Nanobody mutations at a helical site on a GAIN subdomain

A phenylalanine stood out as the only aromatic residue in a helical site otherwise rich in charged and polar side chains. The site belonged to the target, an AGRL2-4 GAIN subdomain A domain-containing protein from Euteleostomi, and the binder was a nanobody. All structures and binding outcomes here were predicted by computation, and none came from an assay.

Target sequence: MKSGEMAANIARELAEHTKNHLYAGDITYSVSAMVQLVNLLDVQLRNLTPGGKDSAARSLNKAMVETVNNLLQPQALNAWRDLNASEQQRAATKLLDTVEDSAFVLADNLLKTDIVRENTDNIRKGQIS

Starting nanobody: QVQLVESGGGLVQAGGSLKVSCAASGRTVSDFSMAWFRQAPGKEREFVSGINRRGSTYYADSVKGRFTISRDNTKNTVSLQMDSLKPEDTAVYYCAAGELIYSGVDDENRVDYWGQGTQVTVSS

Backbone model:
């Protein structure tokens, strides 16, 4: 099974799932899935053919960003509140760390491409939240 | 499923050296950000040193210059070389692993898997 196709499918399913009503278990599951998706994104980008897989990487990243957005919507608040304080802290820390990781994974690969293509003074990916 | 097993602990005189190692099974150490924590009697467990998946190393201020973390992908181990040991370094040393890539495992909330620990005792 090709890891890139599996990762993209999982990412799209997660983004769709998180559009629905969420429960506490969905928070912890989604954060854990995001960690795995960032790992798969890293593998995909590190094994890149130059330029040829930007579309797949962008699609994966878009789904991950959408998932983060959905987890942070006001309608997810009850799901977060159903976690105890320790679980909330751990999930929130992991989510933020995962966002940061994904930004570094993308910047490490896309910034090199962007520097070649248009030589911009690009800002750290973590400033976009 | 991953299991982490520490070894190499023991008794050493102040000023001496000791190397602790952590063997991983089930998965490869290159799939993780790896770290060492320690816990002295009556104290909270504290971060000692880490190495992220990209090979960047991090050290607590109290051990900088004395301790060196390394990873051996062939042996599937991470090791902590401890030089110029002080009685204050006496603790149970725990191997820890996290799934993150760039973010080091420098806090217990970032640890996904723990080892059982190995005792290091530094006598005066």
């Amino acid at each position: 099974m090709k890891s890139g196709e599996m990762a993209a499918n999982i990412a799209r399913e997660l983004a769709e799932h998180t559009k629905n009503h969420l429960y506490a278990g969905d928070i912890t599951y989604s954060v854990s899935a995001m960690v795995q998706l960032v790992n798969l994104l890293d593998v995909q980008l590190r094994n890149l053919t130059p330029g040829g897989k930007d579309s797949a990487a962008r699609s994966l990243n878009k789904a991950m960003v959408e998932t983060v957005n959905n987890l942070l919507q006001p309608q997810a608040l009850n799901a977060w509140r159903d976690l105890n304080a320790s679980e909330q802290q751990r999930a929130a820390t992991k989510l933020l760390d995962t966002v940061e990781d994904s930004a570094f994974v993308l910047a490490d690969n896309l910034l090199k491409t962007d520097i070649v293509r248009e030589n911009t003074d690009n800002i750290r990916k973590g400033q976009i939240s | 499923q991953v299991q982490l097993v520490e070894s190499g602990g023991g008794l050493v005189q102040a000023g001496g050296s000791l190397k602790v190692s952590c063997a991983a099974s089930g998965r490869t150490v290159s799939d993780f950000s790896m770290a060492w924590f320690r816990q002295a009697p009556g104290k909270e467990r504290e971060f000692v040193s880490g190495i992220n998946r990209r090979g960047s190393t991090y050290y607590a201020d109290s051990v900088k210059g004395r301790f060196t973390i390394s990873r051996d992908n062939t042996k599937n181990t991470v090791s902590l070389q401890m030089d110029s040991l002080k009685p204050e370094d006496t603790a149970v040393y725990y191997c820890a692993a996290g799934e993150l890539i760039y973010s080091g495992v420098d806090d217990e909330n970032r640890v996904d898997y723990w080892g059982q620990g190995t005792q290091v005792t530094v006598s005066s």

Residues were numbered sequentially along each chain, without an antibody numbering scheme. The starting nanobody met the target mainly through its third binding loop, CDR3, with Arg53 and Arg54 contributing from CDR2. Each trial applied several mutations to the best design so far, called the parent, and was compared with it.

Trial 1. Arg54Val + Leu100Asp gave a far poorer predicted binder. In the parent, binder Arg54 formed a salt bridge with target Asp42, and binder Leu100 rested against target Asp97 and Asp101. The variant could not be placed reliably, but removing a positive charge and adding a negative one probably suited these aspartates badly.

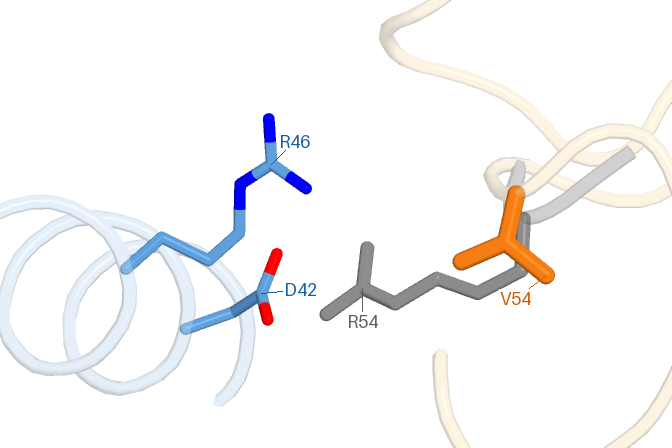
Arg54Val overlaid on the parent's pose, with the old side chain gray, the new one orange, and target Asp42 and Arg46 blue. These views use one predicted model apiece and draw its polar contacts as dashes; the text follows the consensus of the predictions, so the two can differ.

Trial 2. With Arg53Leu + Asp112Tyr, computed binding went down sharply. Binder Arg53 had hydrogen-bonded to target Asn39, while binder Asp112 had paired with target Arg90 and Lys94. The new contacts were uncertain, though a neutral tyrosine could not have replaced those salt bridges, which may explain the drop.

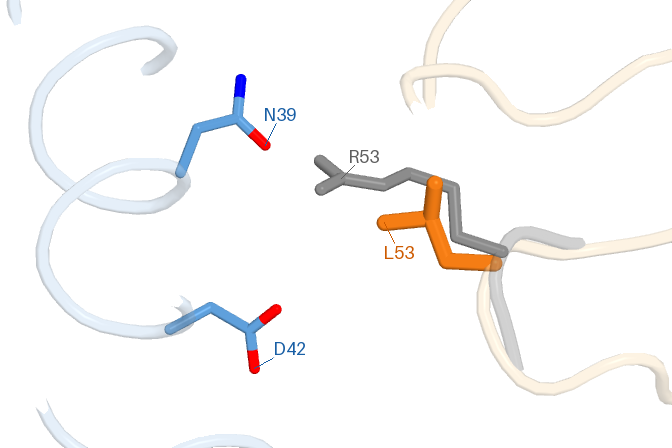
Arg53Leu overlaid on the parent's pose, near target Asn39 and Asp42.

Trial 3. Tyr102Lys + Asn109His made the nanobody a much poorer predicted binder. Binder Tyr102 had lain against target Phe104 and Val105 and hydrogen-bonded to Asp108, whereas binder Asn109 only grazed target Gln89 and Arg90. Lost ring contacts may have gone uncompensated, but no dependable pose emerged to show it.

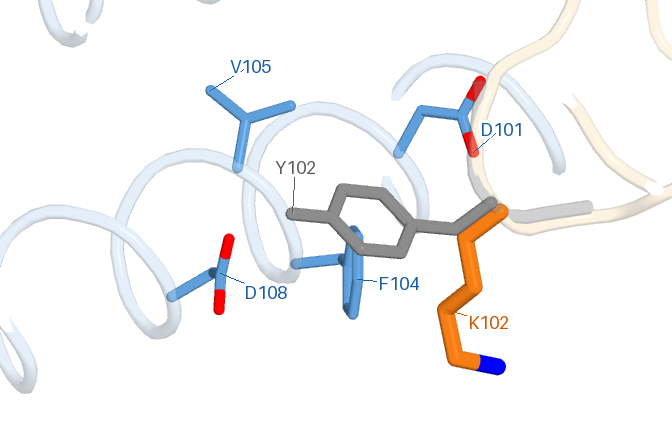
Tyr102Lys with target Asp101, Phe104, Val105 and Asp108.

Trial 4. Tyr102Met + Arg110Gly + Asp112Glu sent computed binding far down. Besides the tyrosine ring, the binder lost Arg110, which had touched target Thr93 and formed a salt bridge with Asp97. Glutamate kept the charge at binder position 112 but lengthened its reach. With the variant's placement unresolved, these effects could not be separated.

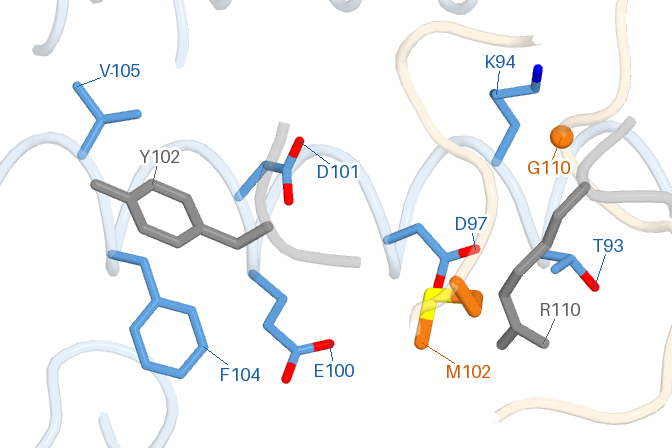
Tyr102Met + Arg110Gly overlaid on the parent's pose, near target Thr93, Asp97, Phe104 and Val105.

Trial 5. Arg54Gln + Ile101Arg + Asn109His produced a poorer predicted binder. Binder Ile101 had nestled against target Val38 and Asp42, with its backbone bonded to target Asp101. No clear pose was found. A long, charged arginine may have fitted that spot badly, while glutamine at binder position 54 lacked the charge to pair with target Asp42.

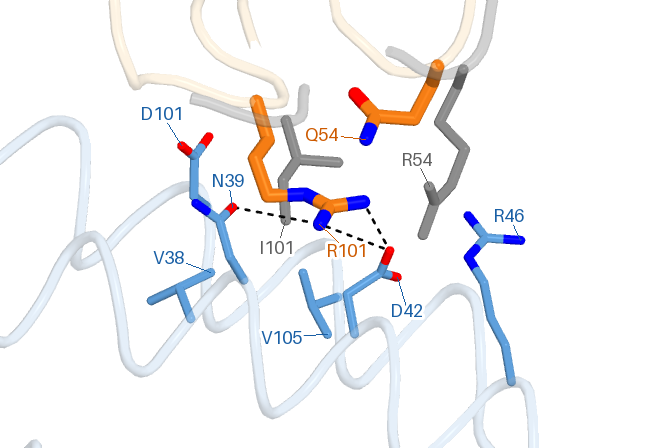
Arg54Gln + Ile101Arg with target Val38, Asp42, Arg46 and Asp101.

Trial 6. After Arg54Glu + Asp112Tyr, computed binding went down steeply. Both original residues had formed salt bridges, and the variant had no trustworthy placement. In the parent's arrangement, the glutamate would probably have repelled target Asp42, and target Arg90 and Lys94 would have lost their acidic partner.

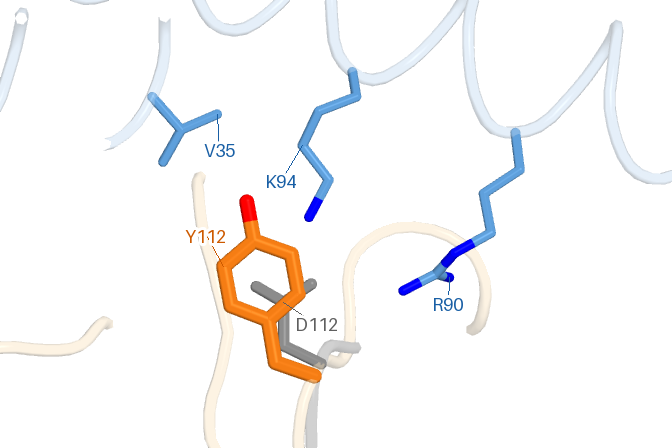
Asp112Tyr overlaid on the parent's pose, with target Val35, Arg90 and Lys94.

Trial 7. The Ile101Val + Asp112Thr variant was a far poorer predicted binder. Valine shortened the side chain that had met target Val38, and threonine removed the charge facing target Arg90 and Lys94. The new contacts remained unknown. Since threonine is small, crowding alone seemed an unlikely explanation for the results at binder position 112.

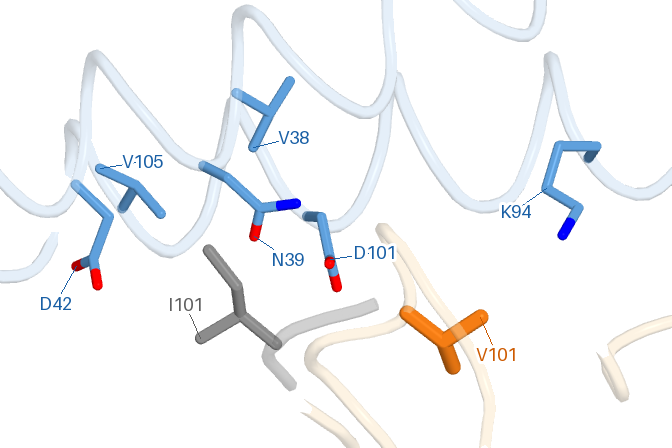
Ile101Val overlaid on the parent's pose, near target Val38, Asn39, Asp42 and Asp101.

Trial 8. Glu99Thr + Asp112Trp brought computed binding down by a wide margin. Binder Glu99 had leaned on target Val35, and binder Asp112 had engaged target Arg90 and Lys94. Although the model settled on no pose, trading that carboxylate for a bulky neutral ring was a plausible cause.

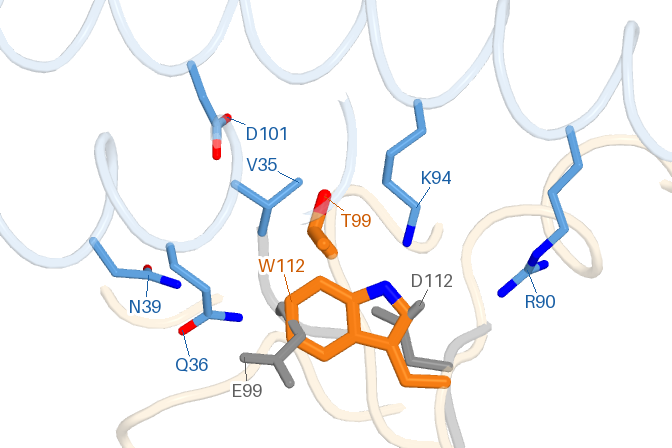
Glu99Thr + Asp112Trp overlaid on the parent's pose, near target Val35, Arg90 and Lys94.

Trial 9. Glu99Lys + Leu100Pro + Val111Gly yielded a much poorer predicted binder. The parent's residues had touched target Val35, Asp97 and Asp101, and binder Val111 had made a backbone hydrogen bond to target Arg90. Proline restricts a backbone and glycine loosens it, so CDR3 may have changed shape, though the modelled complex was too uncertain to tell.

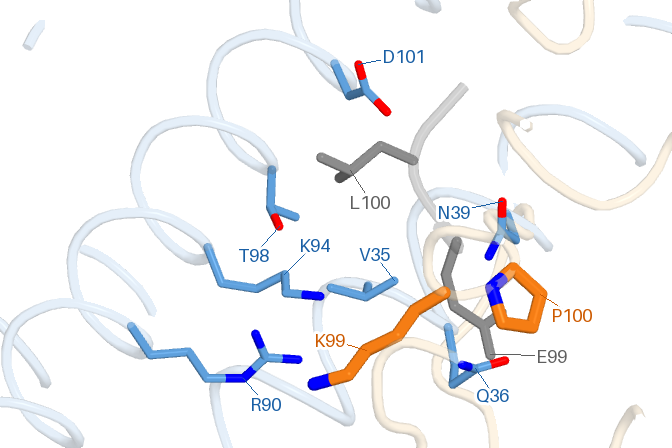
Glu99Lys + Leu100Pro overlaid on the parent's pose, near target Val35, Asn39 and Asp101.

Trial 10. With Leu100Arg + Arg110His + Asp112Trp, computed binding went far down. Binder Arg110 and Asp112 had matched opposite charges on one target helix, the former at Asp97 and the latter at Arg90 and Lys94. Mostly neutral histidine and uncharged tryptophan probably erased that match, but their contacts could not be established.

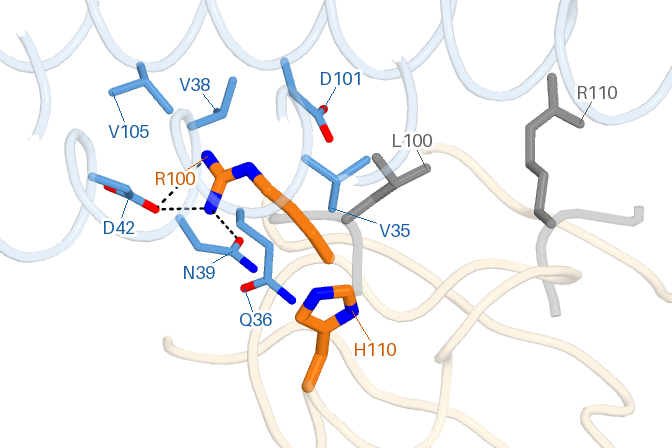
Leu100Arg + Arg110His with target Val35, Asn39, Asp42 and Asp101.

Trial 11. Leu100Arg + Tyr102Val left a far poorer predicted binder. Arginine might have been expected to suit target Asp97 and Asp101, where the leucine had sat, while valine lacked the tyrosine's reach toward target Phe104 and Asp108. No reliable pose resulted, and extra positive charge was evidently not sufficient by itself.

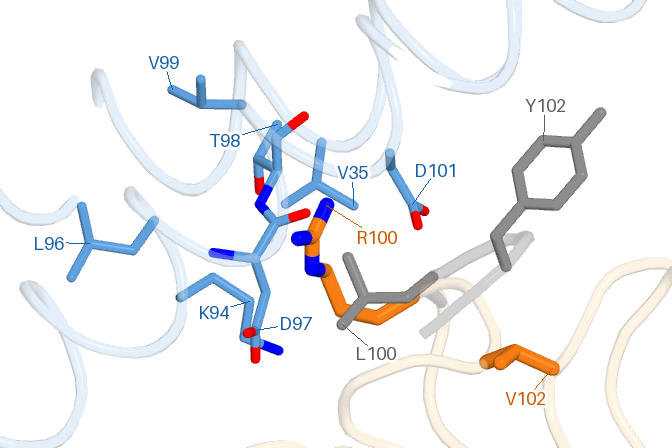
Leu100Arg + Tyr102Val overlaid on the parent's pose, near target Lys94, Asp97 and Asp101.

Trial 12. Leu100His + Asn109Tyr drove computed binding down heavily. Rings replaced both the leucine beside target Asp97 and Asp101 and the asparagine that brushed target Gln89 and Arg90. The variant's position was indeterminate, and the old contacts did not explain so large a loss.

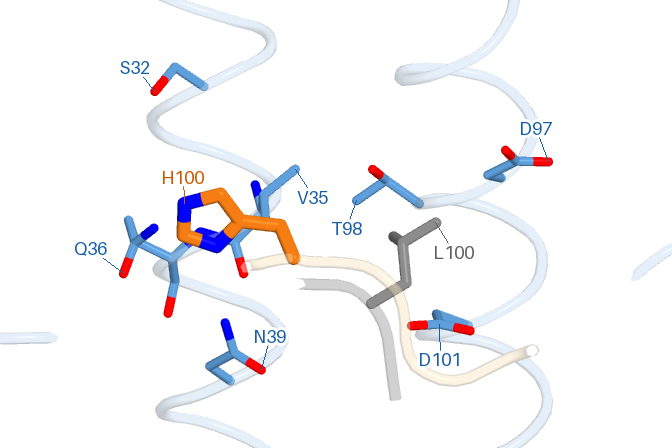
Leu100His overlaid on the parent's pose, near target Val35, Asp97 and Asp101.

Trial 13. Leu100Glu + Tyr102Phe made a much poorer predicted binder. Phenylalanine kept the ring but lacked the hydroxyl for bonding to target Asp108, and glutamate brought negative charge toward target Asp97 and Asp101. Repulsion was a reasonable inference, as with Leu100Asp, although no firm pose supported it. The starting design remained the parent.

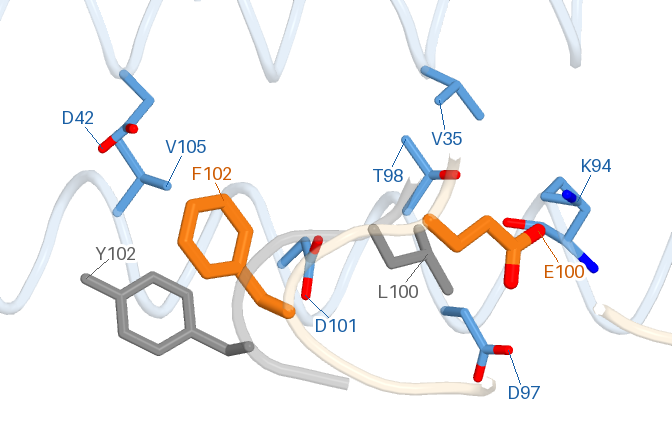
Leu100Glu + Tyr102Phe overlaid on the parent's pose, near target Asp97, Asp101 and Val105.

Trial 14. Leu100Ser + Tyr102Arg + Ser103Arg gave a better predicted binder, which became the parent. Binder Ser100 only skimmed target Asp101. Binder Arg102 kept the backbone bond to target Asp101 and the contact with Phe104, but gave up Val105 and Asp108. At binder position 103, a backbone bond to target Asp101 gave way to a salt bridge with target Glu100. Binder Arg54 and Ile101 also came to rest against target Phe104, and the isoleucine against target Asp101. A closer charge match with this acidic helix probably helped, though no mutation was tested alone.

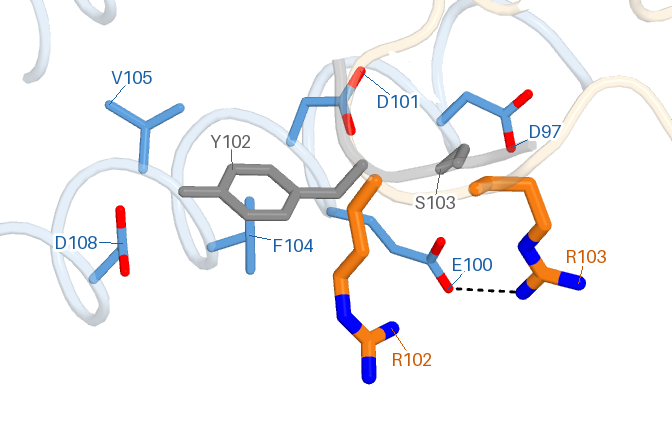
Tyr102Arg + Ser103Arg with target Asp97, Glu100, Asp101, Phe104, Val105 and Asp108.

Trial 15. With Arg53Gly + Glu99Asp, computed binding went up, and both mutations were carried forward. Binder Gly53 lost the hydrogen bond to target Asn39 and had no lasting contact. Binder Asp99 left target Val35 and made a backbone hydrogen bond to Asn39. Binder Ile101 also settled against that asparagine and bonded to it through the backbone, releasing target Asp42 and Asp101. Binder Arg102 gained a salt bridge with target Asp42, while binder Arg54 parted from target Phe104. The gain may have come from this reseating of CDR3, which either mutation could have allowed.

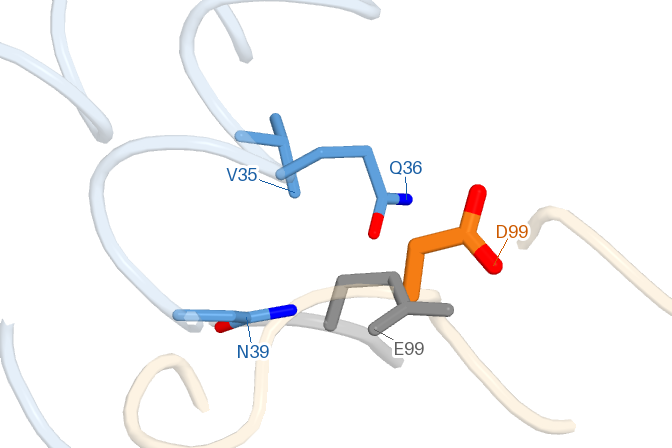
Glu99Asp with target Val35, Gln36 and Asn39.

Trial 16. Arg103Leu + Asn109Leu took computed binding down, so the parent was kept. In that parent, binder Arg103 formed salt bridges with target Asp97, Glu100 and Asp101. Leucine still lay against the aspartates but could not balance their charge. Binder Leu109 retained the contact with target Gln89, lost Thr93, and exchanged packing against Arg90 for a backbone hydrogen bond. The nanobody shifted, and its Arg102 gained a salt bridge with target Asp101, apparently too little to offset the losses.

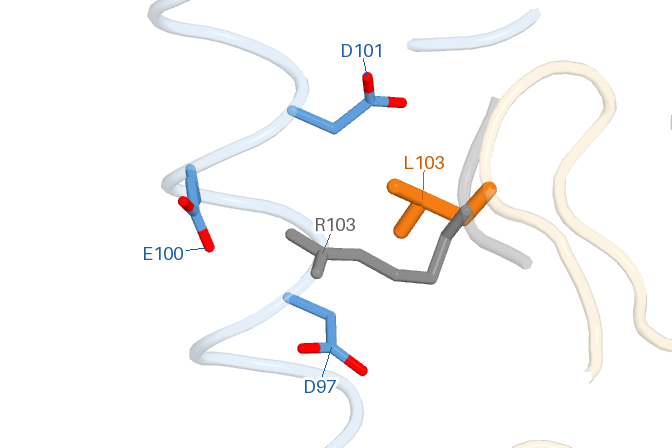
Arg103Leu with target Asp97, Glu100 and Asp101.

The best design came from trial 15 and carried Arg53Gly + Glu99Asp + Leu100Ser + Tyr102Arg + Ser103Arg. It was a far better predicted binder than the starting nanobody, and its interface was modelled with moderate confidence.

Final nanobody: QVQLVESGGGLVQAGGSLKVSCAASGRTVSDFSMAWFRQAPGKEREFVSGINGRGSTYYADSVKGRFTISRDNTKNTVSLQMDSLKPEDTAVYYCAAGDSIRRGVDDENRVDYWGQGTQVTVSS

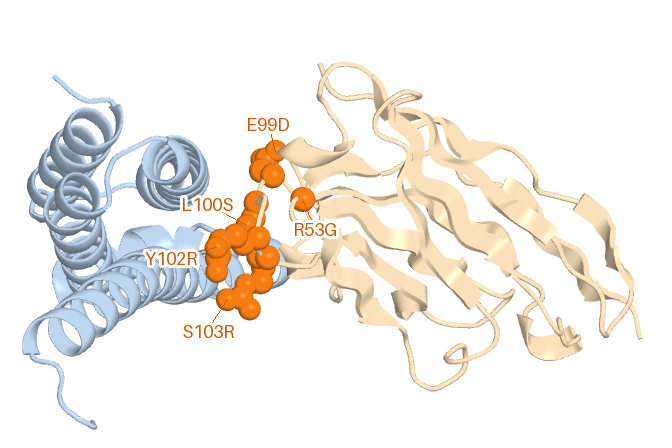
The whole final complex, with the target pale blue, the binder pale orange, and side chains that differ from the start as orange spheres.

The predictions favored a binder that complemented the target's charges. Arginines served the acidic patches: binder Arg54 and Arg102 at target Asp42, binder Arg103 at target Asp97, Glu100 and Asp101, and binder Arg110 at target Asp97. A short acid, binder Asp112, answered target Arg90 and Lys94. Backbone hydrogen bonds tied binder Asp99 and Ile101 to target Asn39, and binder Glu108 and Val111 to target Arg90, with binder Asn109 packed alongside. Small residues were accepted at binder positions 53 and 100, and the best design needed no aromatic partner for target Phe104.

The predictions disfavored combinations that replaced binder Asp112, even with glutamate, removed the arginine at binder position 54, 103 or 110, or put an acid, a bulkier residue or proline at binder position 100. Variants altering binder Ile101 or Asn109 were also poorer predicted binders. Because every trial combined mutations, each of these preferences remained an inference.